# Shaping a minibinder against a DUF3846 protein

Our target was a DUF3846 domain-containing protein from Cnuibacter physcomitrellae, and our starting design was a 64-residue minibinder with a long helix and three strands.

Target sequence: MTSYLGVKIDAEGSIHIVEFAAEDVHDRLAALYRLIGCDVVETVDVHHGVTVWVDEEGLYRQDPNPMLTAVVRQSVPQQTPIHGAGVFLASTEDGDIASLSQDQALAVVQWWLHSSPTADLAAASFV

Starting design: MKSEEEIEREIEELAEELYEMALEAARSLNEEEDEIELPDGTLTVRAQRDPEEGVLLTVRLHYR

The predicted pose of the binder on its target:
Amino acid sequence: MTSYLGVKIDAEGSIHIVEFAAEDVHDRLAALYRLIGCDVVETVDVHHGVTVWVDEEGLYRQDPNPMLTAVVRQSVPQQTPIHGAGVFLASTEDGDIASLSQDQALAVVQWWLHSSPTADLAAASFV
Amino acid sequence: MKSEEEIEREIEELAEELYEMALEAARSLNEEEDEIELPDGTLTVRAQRDPEEGVLLTVRLHYR
């Protein structure tokens, strides 16, 4: 049984620190299906050893997620629009899923802050 | 006016604070809520235990 720590950006654009346990590939997929709200997933490489998992049929089944798209565009400026919720996890050199490291999780949180009204408020608040 | 470097540093510090709050909530398995005061608003941060998702960290910005 392995515990996985990741970051989820839900369909409303809110950020979540998520943790799930899994023994095998089936358990990991079931957790991702539950977290995202889908029955088939795909990945988007966002560099720095980080991968975001999303609904593979999101274009057809989910609404656009402007916050998730903006977050990914912090690392992948040419990223096409992403639909639905996304779960950020690390990928090993072998392509396995791993927990985000502290640095990786902080990068996702920083990307989210830069993409949100929070960044605008922080800039205005310190005038 | 703040420089871009000052704004970036403050965002990095805020990100670390949010992440540490989430990790603490995950390790303690407690529901917590806190407010981070900014000059022109507040960030409400809620960490709550979810049986299936672990810890959900919800961040809301409230102007004034």

Every structure here was a computer model, and every effect on binding was predicted from those models, never measured. At the outset, the design had no reliable placement on the target. A script chose the substitutions, and each mutant was compared with the incumbent, the best design up to that point.

## The binder's helix

We began with Y19S, and its predicted consequence for complex formation was a loss. Neither version docked convincingly, so we had no contacts to explain why trading this large aromatic helix residue for a small polar one hurt.

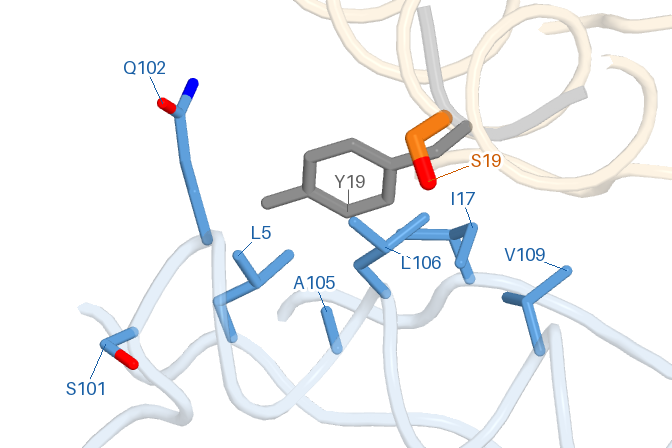
Y19S near target Leu5, Gln102, Ala105 and Leu106, with the old side chain gray, the new one orange and target residues blue. Dashes in these pictures mark polar contacts in a single prediction; the discussion ignores those that don't recur across predictions.

For this binder, A15V and E16Y in the helix, together with P39S in a loop, were predicted to hinder binding. The placement stayed uncertain, and we could not single out a culprit.

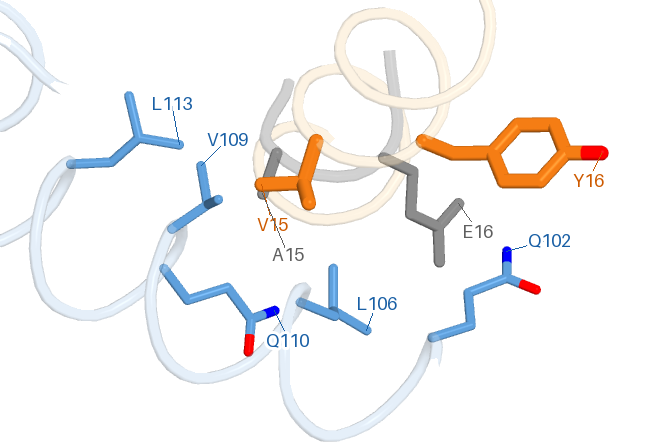
A15V and E16Y beside target Leu106, Val109, Gln110 and Leu113.

## The third strand and the helix beside it

Mutant G54E had far higher predicted affinity than the start, and it became the incumbent. Now we had a defined complex. Glu54, in the binder's third strand, formed a salt bridge with target Arg34, rested against target Phe20, and hydrogen-bonded backbone to backbone with target Glu19. Glycine is flexible and a poor strand former, so glutamate may have steadied the strand as well as supplying a complementary charge.

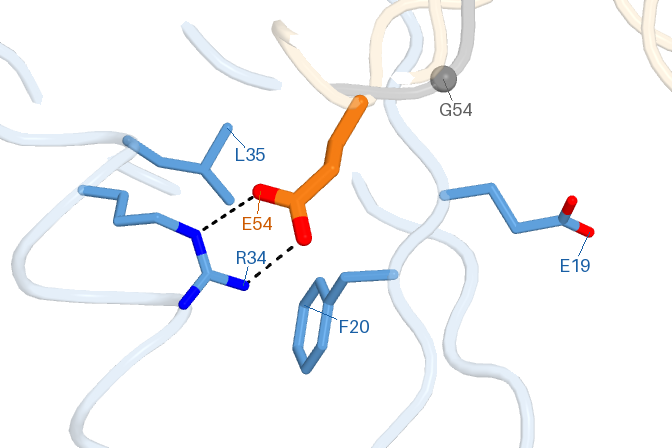
G54E with target Glu19, Phe20, Arg34 and Leu35.

Introducing L14W gave us a steep decline in predicted binding. Binder Leu14 had nestled against target Leu113 and Phe126, but with tryptophan the model could no longer settle on a placement. The indole ring was probably too bulky for that spot on the helix.

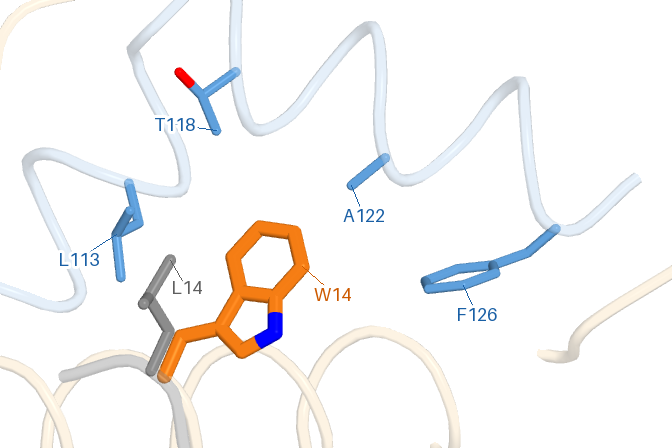
L14W with target Leu113, Thr118, Ala122 and Phe126.

With R49D, the computed consequence was a loss. Arg49, on a binder loop, had formed a salt bridge with target Glu19, whereas aspartate found no lasting partner. Reversing the charge presumably replaced an attraction with a repulsion.

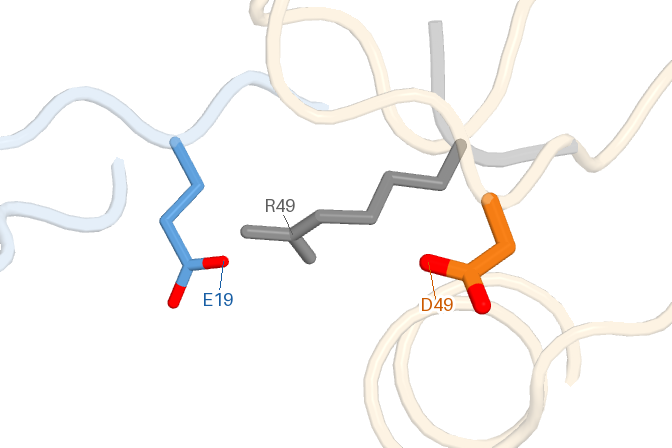
R49D and target Glu19.

L61K was predicted to help binding, and we carried it forward. Leu61, in the binder's third strand, had leaned on target Pro117. Lysine instead lay along target Trp112 and Leu113 and hydrogen-bonded to the backbone of Trp112 and Ser115. The binder shifted, and its Arg60 gained a hydrogen bond to target Ser14. Lysine seemed well suited here, with a hydrocarbon stem for packing and an amino group for the carbonyls at the end of a target helix.

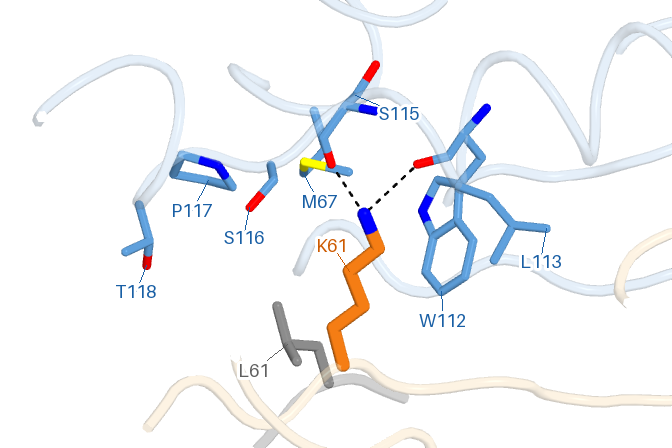
L61K with target Trp112, Leu113, Ser115 and Pro117.

The mutant combining A22R, R49H and R60G had much lower modelled affinity, and the complex lost its definition. In the incumbent, binder Ala22 had touched target Ile17, Arg49 had paired with target Glu19, and Arg60 had bonded to target Ser14. Crowding at the helix, a weakened charge pair or a floppier strand could each have contributed.

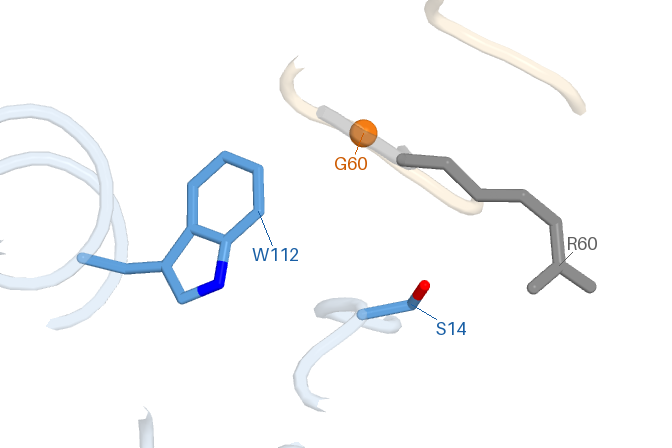
R60G with target Ser14 and Trp112.

Introducing V59A produced no real shift in predicted binding, so the incumbent stayed. Alanine kept the binder strand's backbone bond to target Ile15 and its contact with target Trp112. It gave up the packing against Ile15, and binder Arg60 let go of target Ser14, but both appeared dispensable.

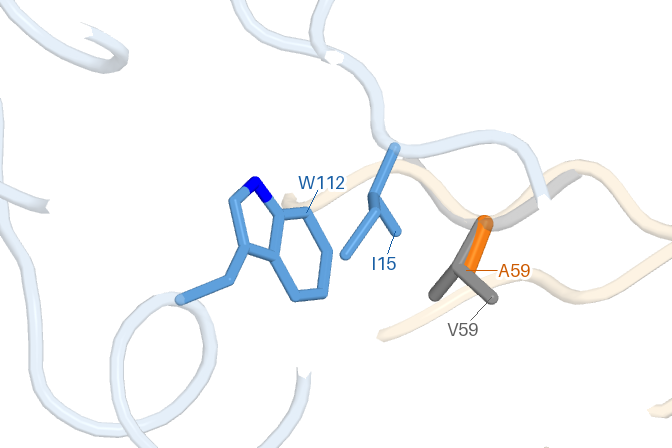
V59A with target Ile15 and Trp112.

## Around the target's Trp112 and Leu113

For L38M, V55T and Y63F together, the predicted consequence was a gain, and all three entered the incumbent. Met38, in the binder's first strand, brushed target Leu113, where leucine had made no lasting contact. Thr55 sat against target His16, which valine had only grazed. Phe63 kept tyrosine's contact with target Pro117 and added Met67 and Ser116. A ring without a hydroxyl may have suited that largely nonpolar patch, though we could not divide the credit. The gain came even as binder Glu54, Leu56 and Arg60 lost side-chain contacts with target Phe20, Ile17 and Ser14, respectively.

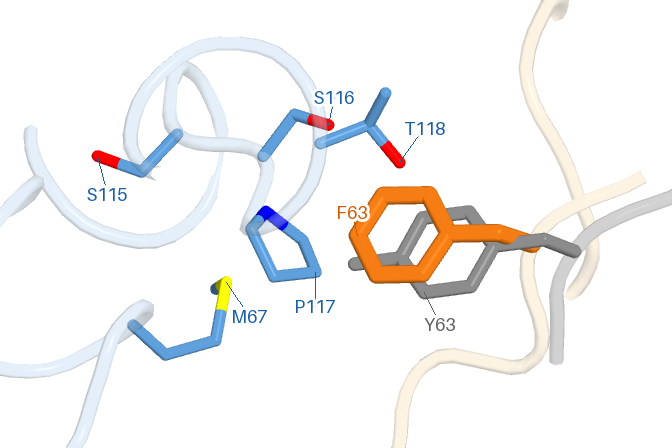
Y63F with target Met67, Ser116 and Pro117.

The combination of E16R, E53T and V59A was binding-neutral in the model, and we left it behind. Binder residue 16 still lay against target Leu106, and loop residue 53 still only skimmed target Leu35. Ala59 again kept its backbone bond while losing its packing against target Ile15.

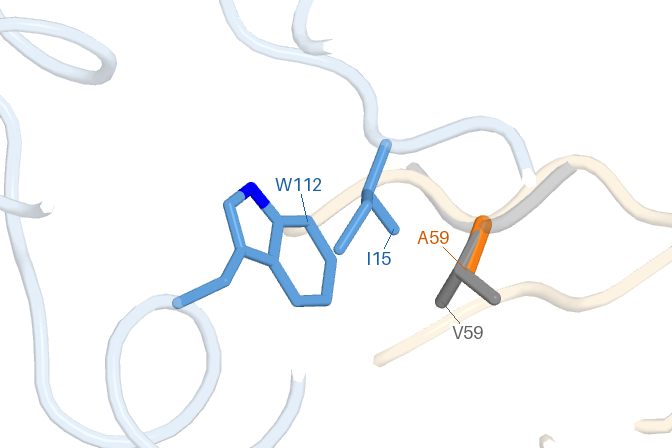
V59A alongside target Ile15 and Trp112.

The mutant carrying E12K, M38I and R49D had far lower predicted affinity. Lys12, on the binder's helix, made closer contact with target Gln110, but Ile38 lost touch with target Leu113, and binder Phe63 left target Met67. Asp49 again broke the salt bridge to target Glu19. Since R49D had hurt on its own, it probably explained part of the drop.

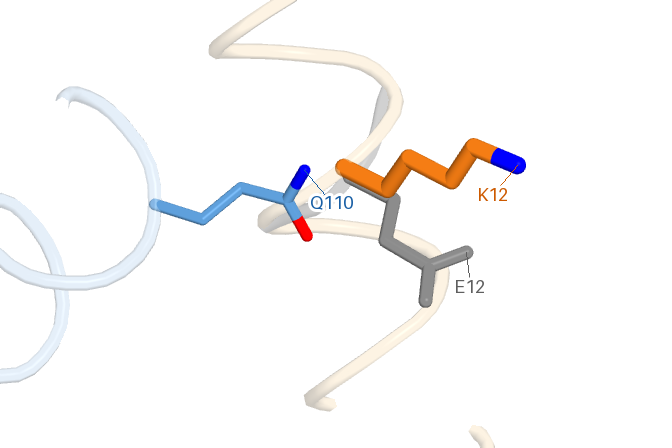
E12K and target Gln110.

Introducing E37D left predicted binding about where it was, and the incumbent stood. Neither acidic side chain at this position in the binder's first strand engaged the target consistently, so shortening it had little to disturb.

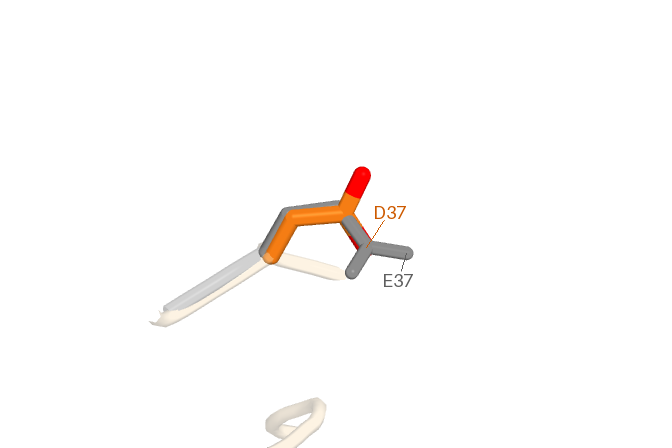
E37D, with no target residue close enough to be drawn.

L43V meant a loss in computed complex formation. Leu43, in the binder's second strand, had reached target Trp112, and the shorter valine did not. Binder Lys61 picked up contacts nearby, but evidently not enough to compensate. Hydrophobic reach seemed to matter here.

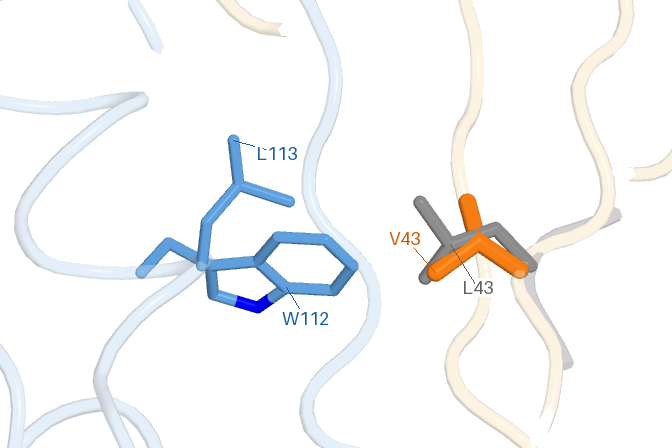
L43V with target Trp112 and Leu113.

Together, L14I, L29G and E37D were predicted to help binding, and this mutant took over as the incumbent. Binder Ile14 kept leucine's contact with target Leu113, and binder Met38 and Leu43 now settled against that residue too. Neither loop position 29 nor strand position 37 engaged the target, before or after. E37D alone had been neutral, which pointed toward the other substitutions, perhaps through snugger packing around Leu113, but neither was tested alone.

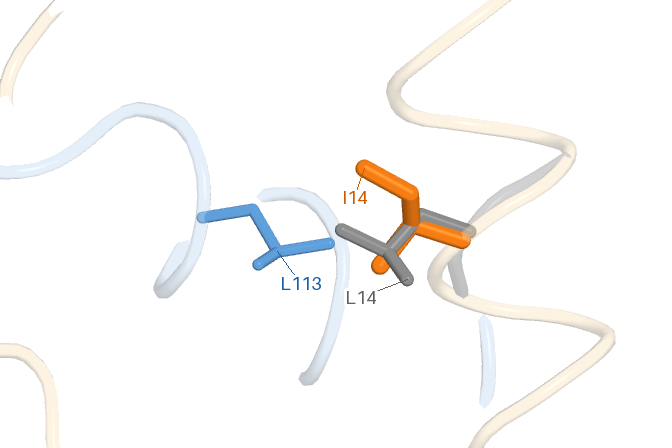
L14I and target Leu113.

## The target's strand and neighboring helix

The mutant with E12G, L56H and L57V had much lower modelled affinity. Both strand positions kept their backbone bonds to target Ile17, and binder Val57 still leaned on its side chain. Binder His56 lost its packing against Ile17 and hydrogen-bonded to target Glu19, while the salt bridge from binder Arg49 to Glu19 disappeared. Histidine may have competed for that carboxylate. Gly12 still grazed target Gln110 but could have loosened the binder's helix, so the cause remained open.

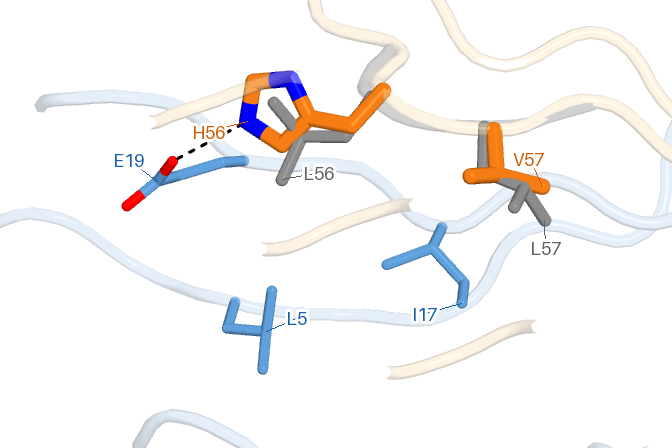
L56H and L57V with target Leu5, Ile17 and Glu19.

Introducing E16R by itself brought no appreciable change in predicted binding, and it was not kept. Like glutamate, arginine rested on target Leu106, and binder Glu12 drew closer to target Gln110. The contact at position 16 probably relied on the side chain's hydrocarbon stem, whichever charge it carried.

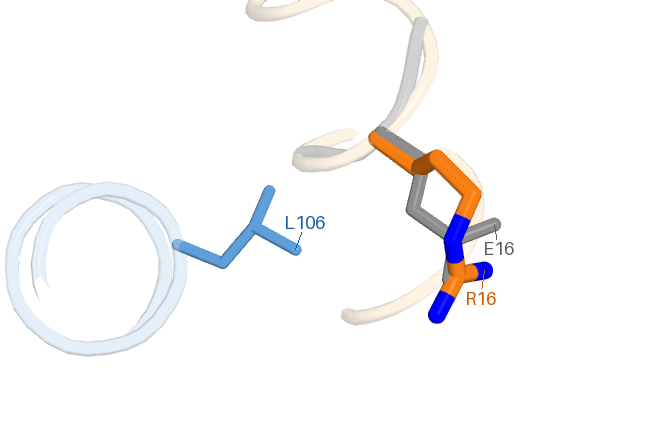
E16R and target Leu106.

For E12K, A15I and E54D, the predicted consequence was a heavy loss. Binder Asp54 preserved both the salt bridge to target Arg34 and the backbone bond to target Glu19, and added contact with Phe20. On the helix, Ala15 had touched only target Val109, while isoleucine also met Leu106, Gln110 and Leu113. Yet binder Lys12 and Ile11 lost contact with Gln110, and binder Glu16 with Leu106. The larger residue may have wedged the helices apart, although this mutant could not isolate that effect.

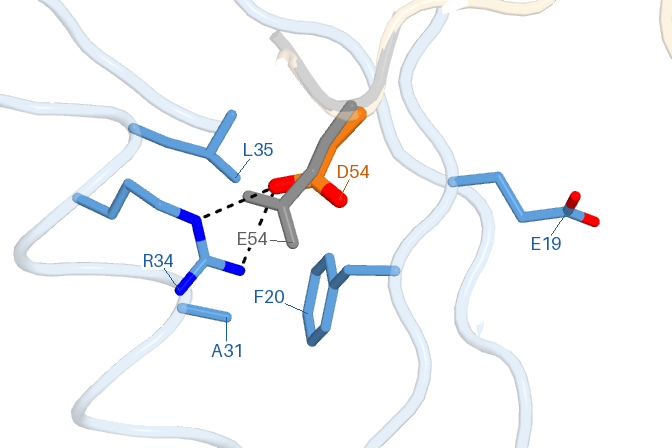
E54D with target Glu19, Phe20 and Arg34.

A22P was predicted to hinder binding. Binder Ala22 had fitted against target Ile17, and proline made only glancing contact. Lacking a backbone amide hydrogen, proline likely distorted the helix as well.

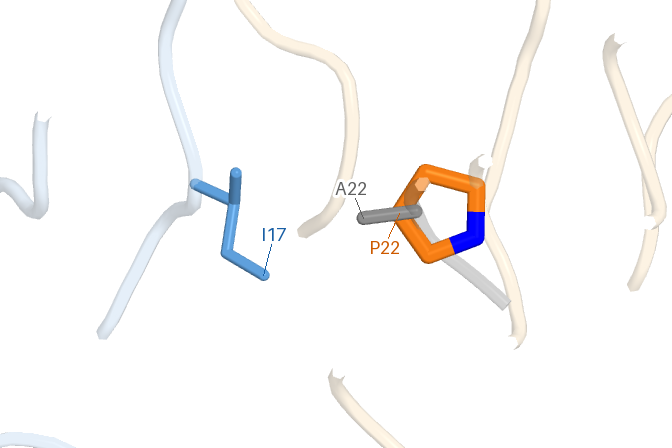
A22P and target Ile17.

Mutant M38L had predicted affinity similar to the incumbent's, which we kept. Leucine touched target Leu113 more lightly than methionine had, so close contact from this binder position seemed optional.

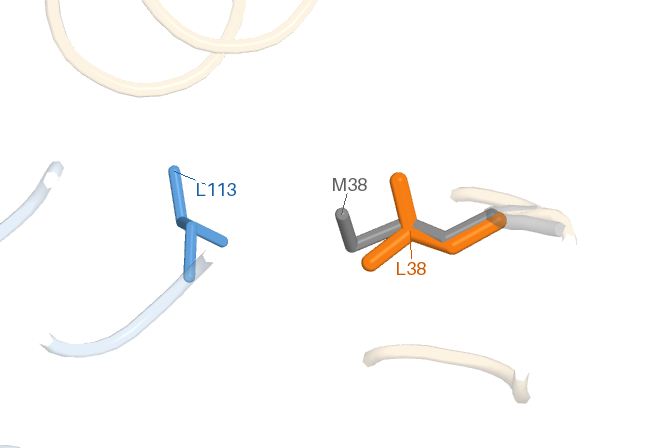
M38L and target Leu113.

## The whole interface

The best design overall carried L14I, L29G, E37D, L38M, G54E, V55T, L61K and Y63F. It was predicted to bind far better than the start, with a confidently modelled interface.

Final design: MKSEEEIEREIEEIAEELYEMALEAARSGNEEEDEIDMPDGTLTVRAQRDPEEETLLTVRKHFR

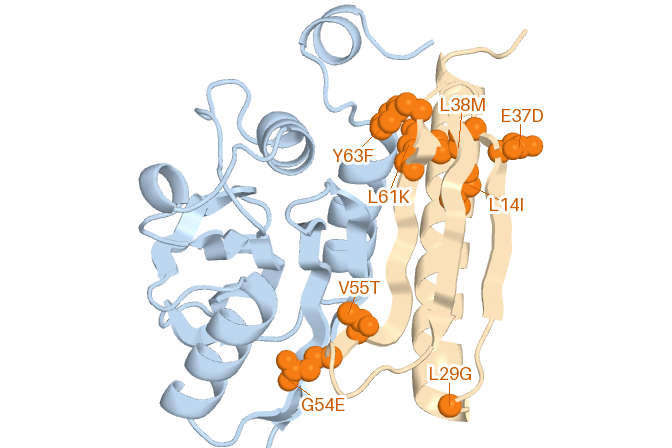
The final complex, with the target pale blue, the binder pale orange and the side chains that differ from the start as orange spheres.

So what did this target want? The predictions favored a binder strand paired with the target's own, with binder residues 54, 56, 57 and 59 bonding to the backbone of target Glu19, Ile17 and Ile15, and binder Thr55 and Thr58 meeting target His16. They favored complementary charges at one end: glutamate at binder position 54 for target Arg34, and arginine at 49 for target Glu19. At the other end, they favored lysine at 61 for the backbone around target Trp112 and Leu113, and the best design placed Phe63 against target Met67 and Pro117.

Around Trp112 and Leu113, the models preferred aliphatic side chains of the right size, with isoleucine or leucine at binder position 14 and leucine at 43. Along the binder's helix, the best design kept Glu8 bonded to target His114, Ile11 against target Gln110 and Leu113, small alanines at 15 and 22, and Tyr19 against target Leu5, Gln102, Ala105 and Leu106. Binder positions 16, 37, 38 and 59 tolerated the single substitutions tried.

The predictions argued against tryptophan at binder position 14, serine at 19, proline at 22, valine at 43 and aspartate at 49. More tentatively, because the evidence came from combined substitutions, they discouraged bulk at 15 and histidine at 56.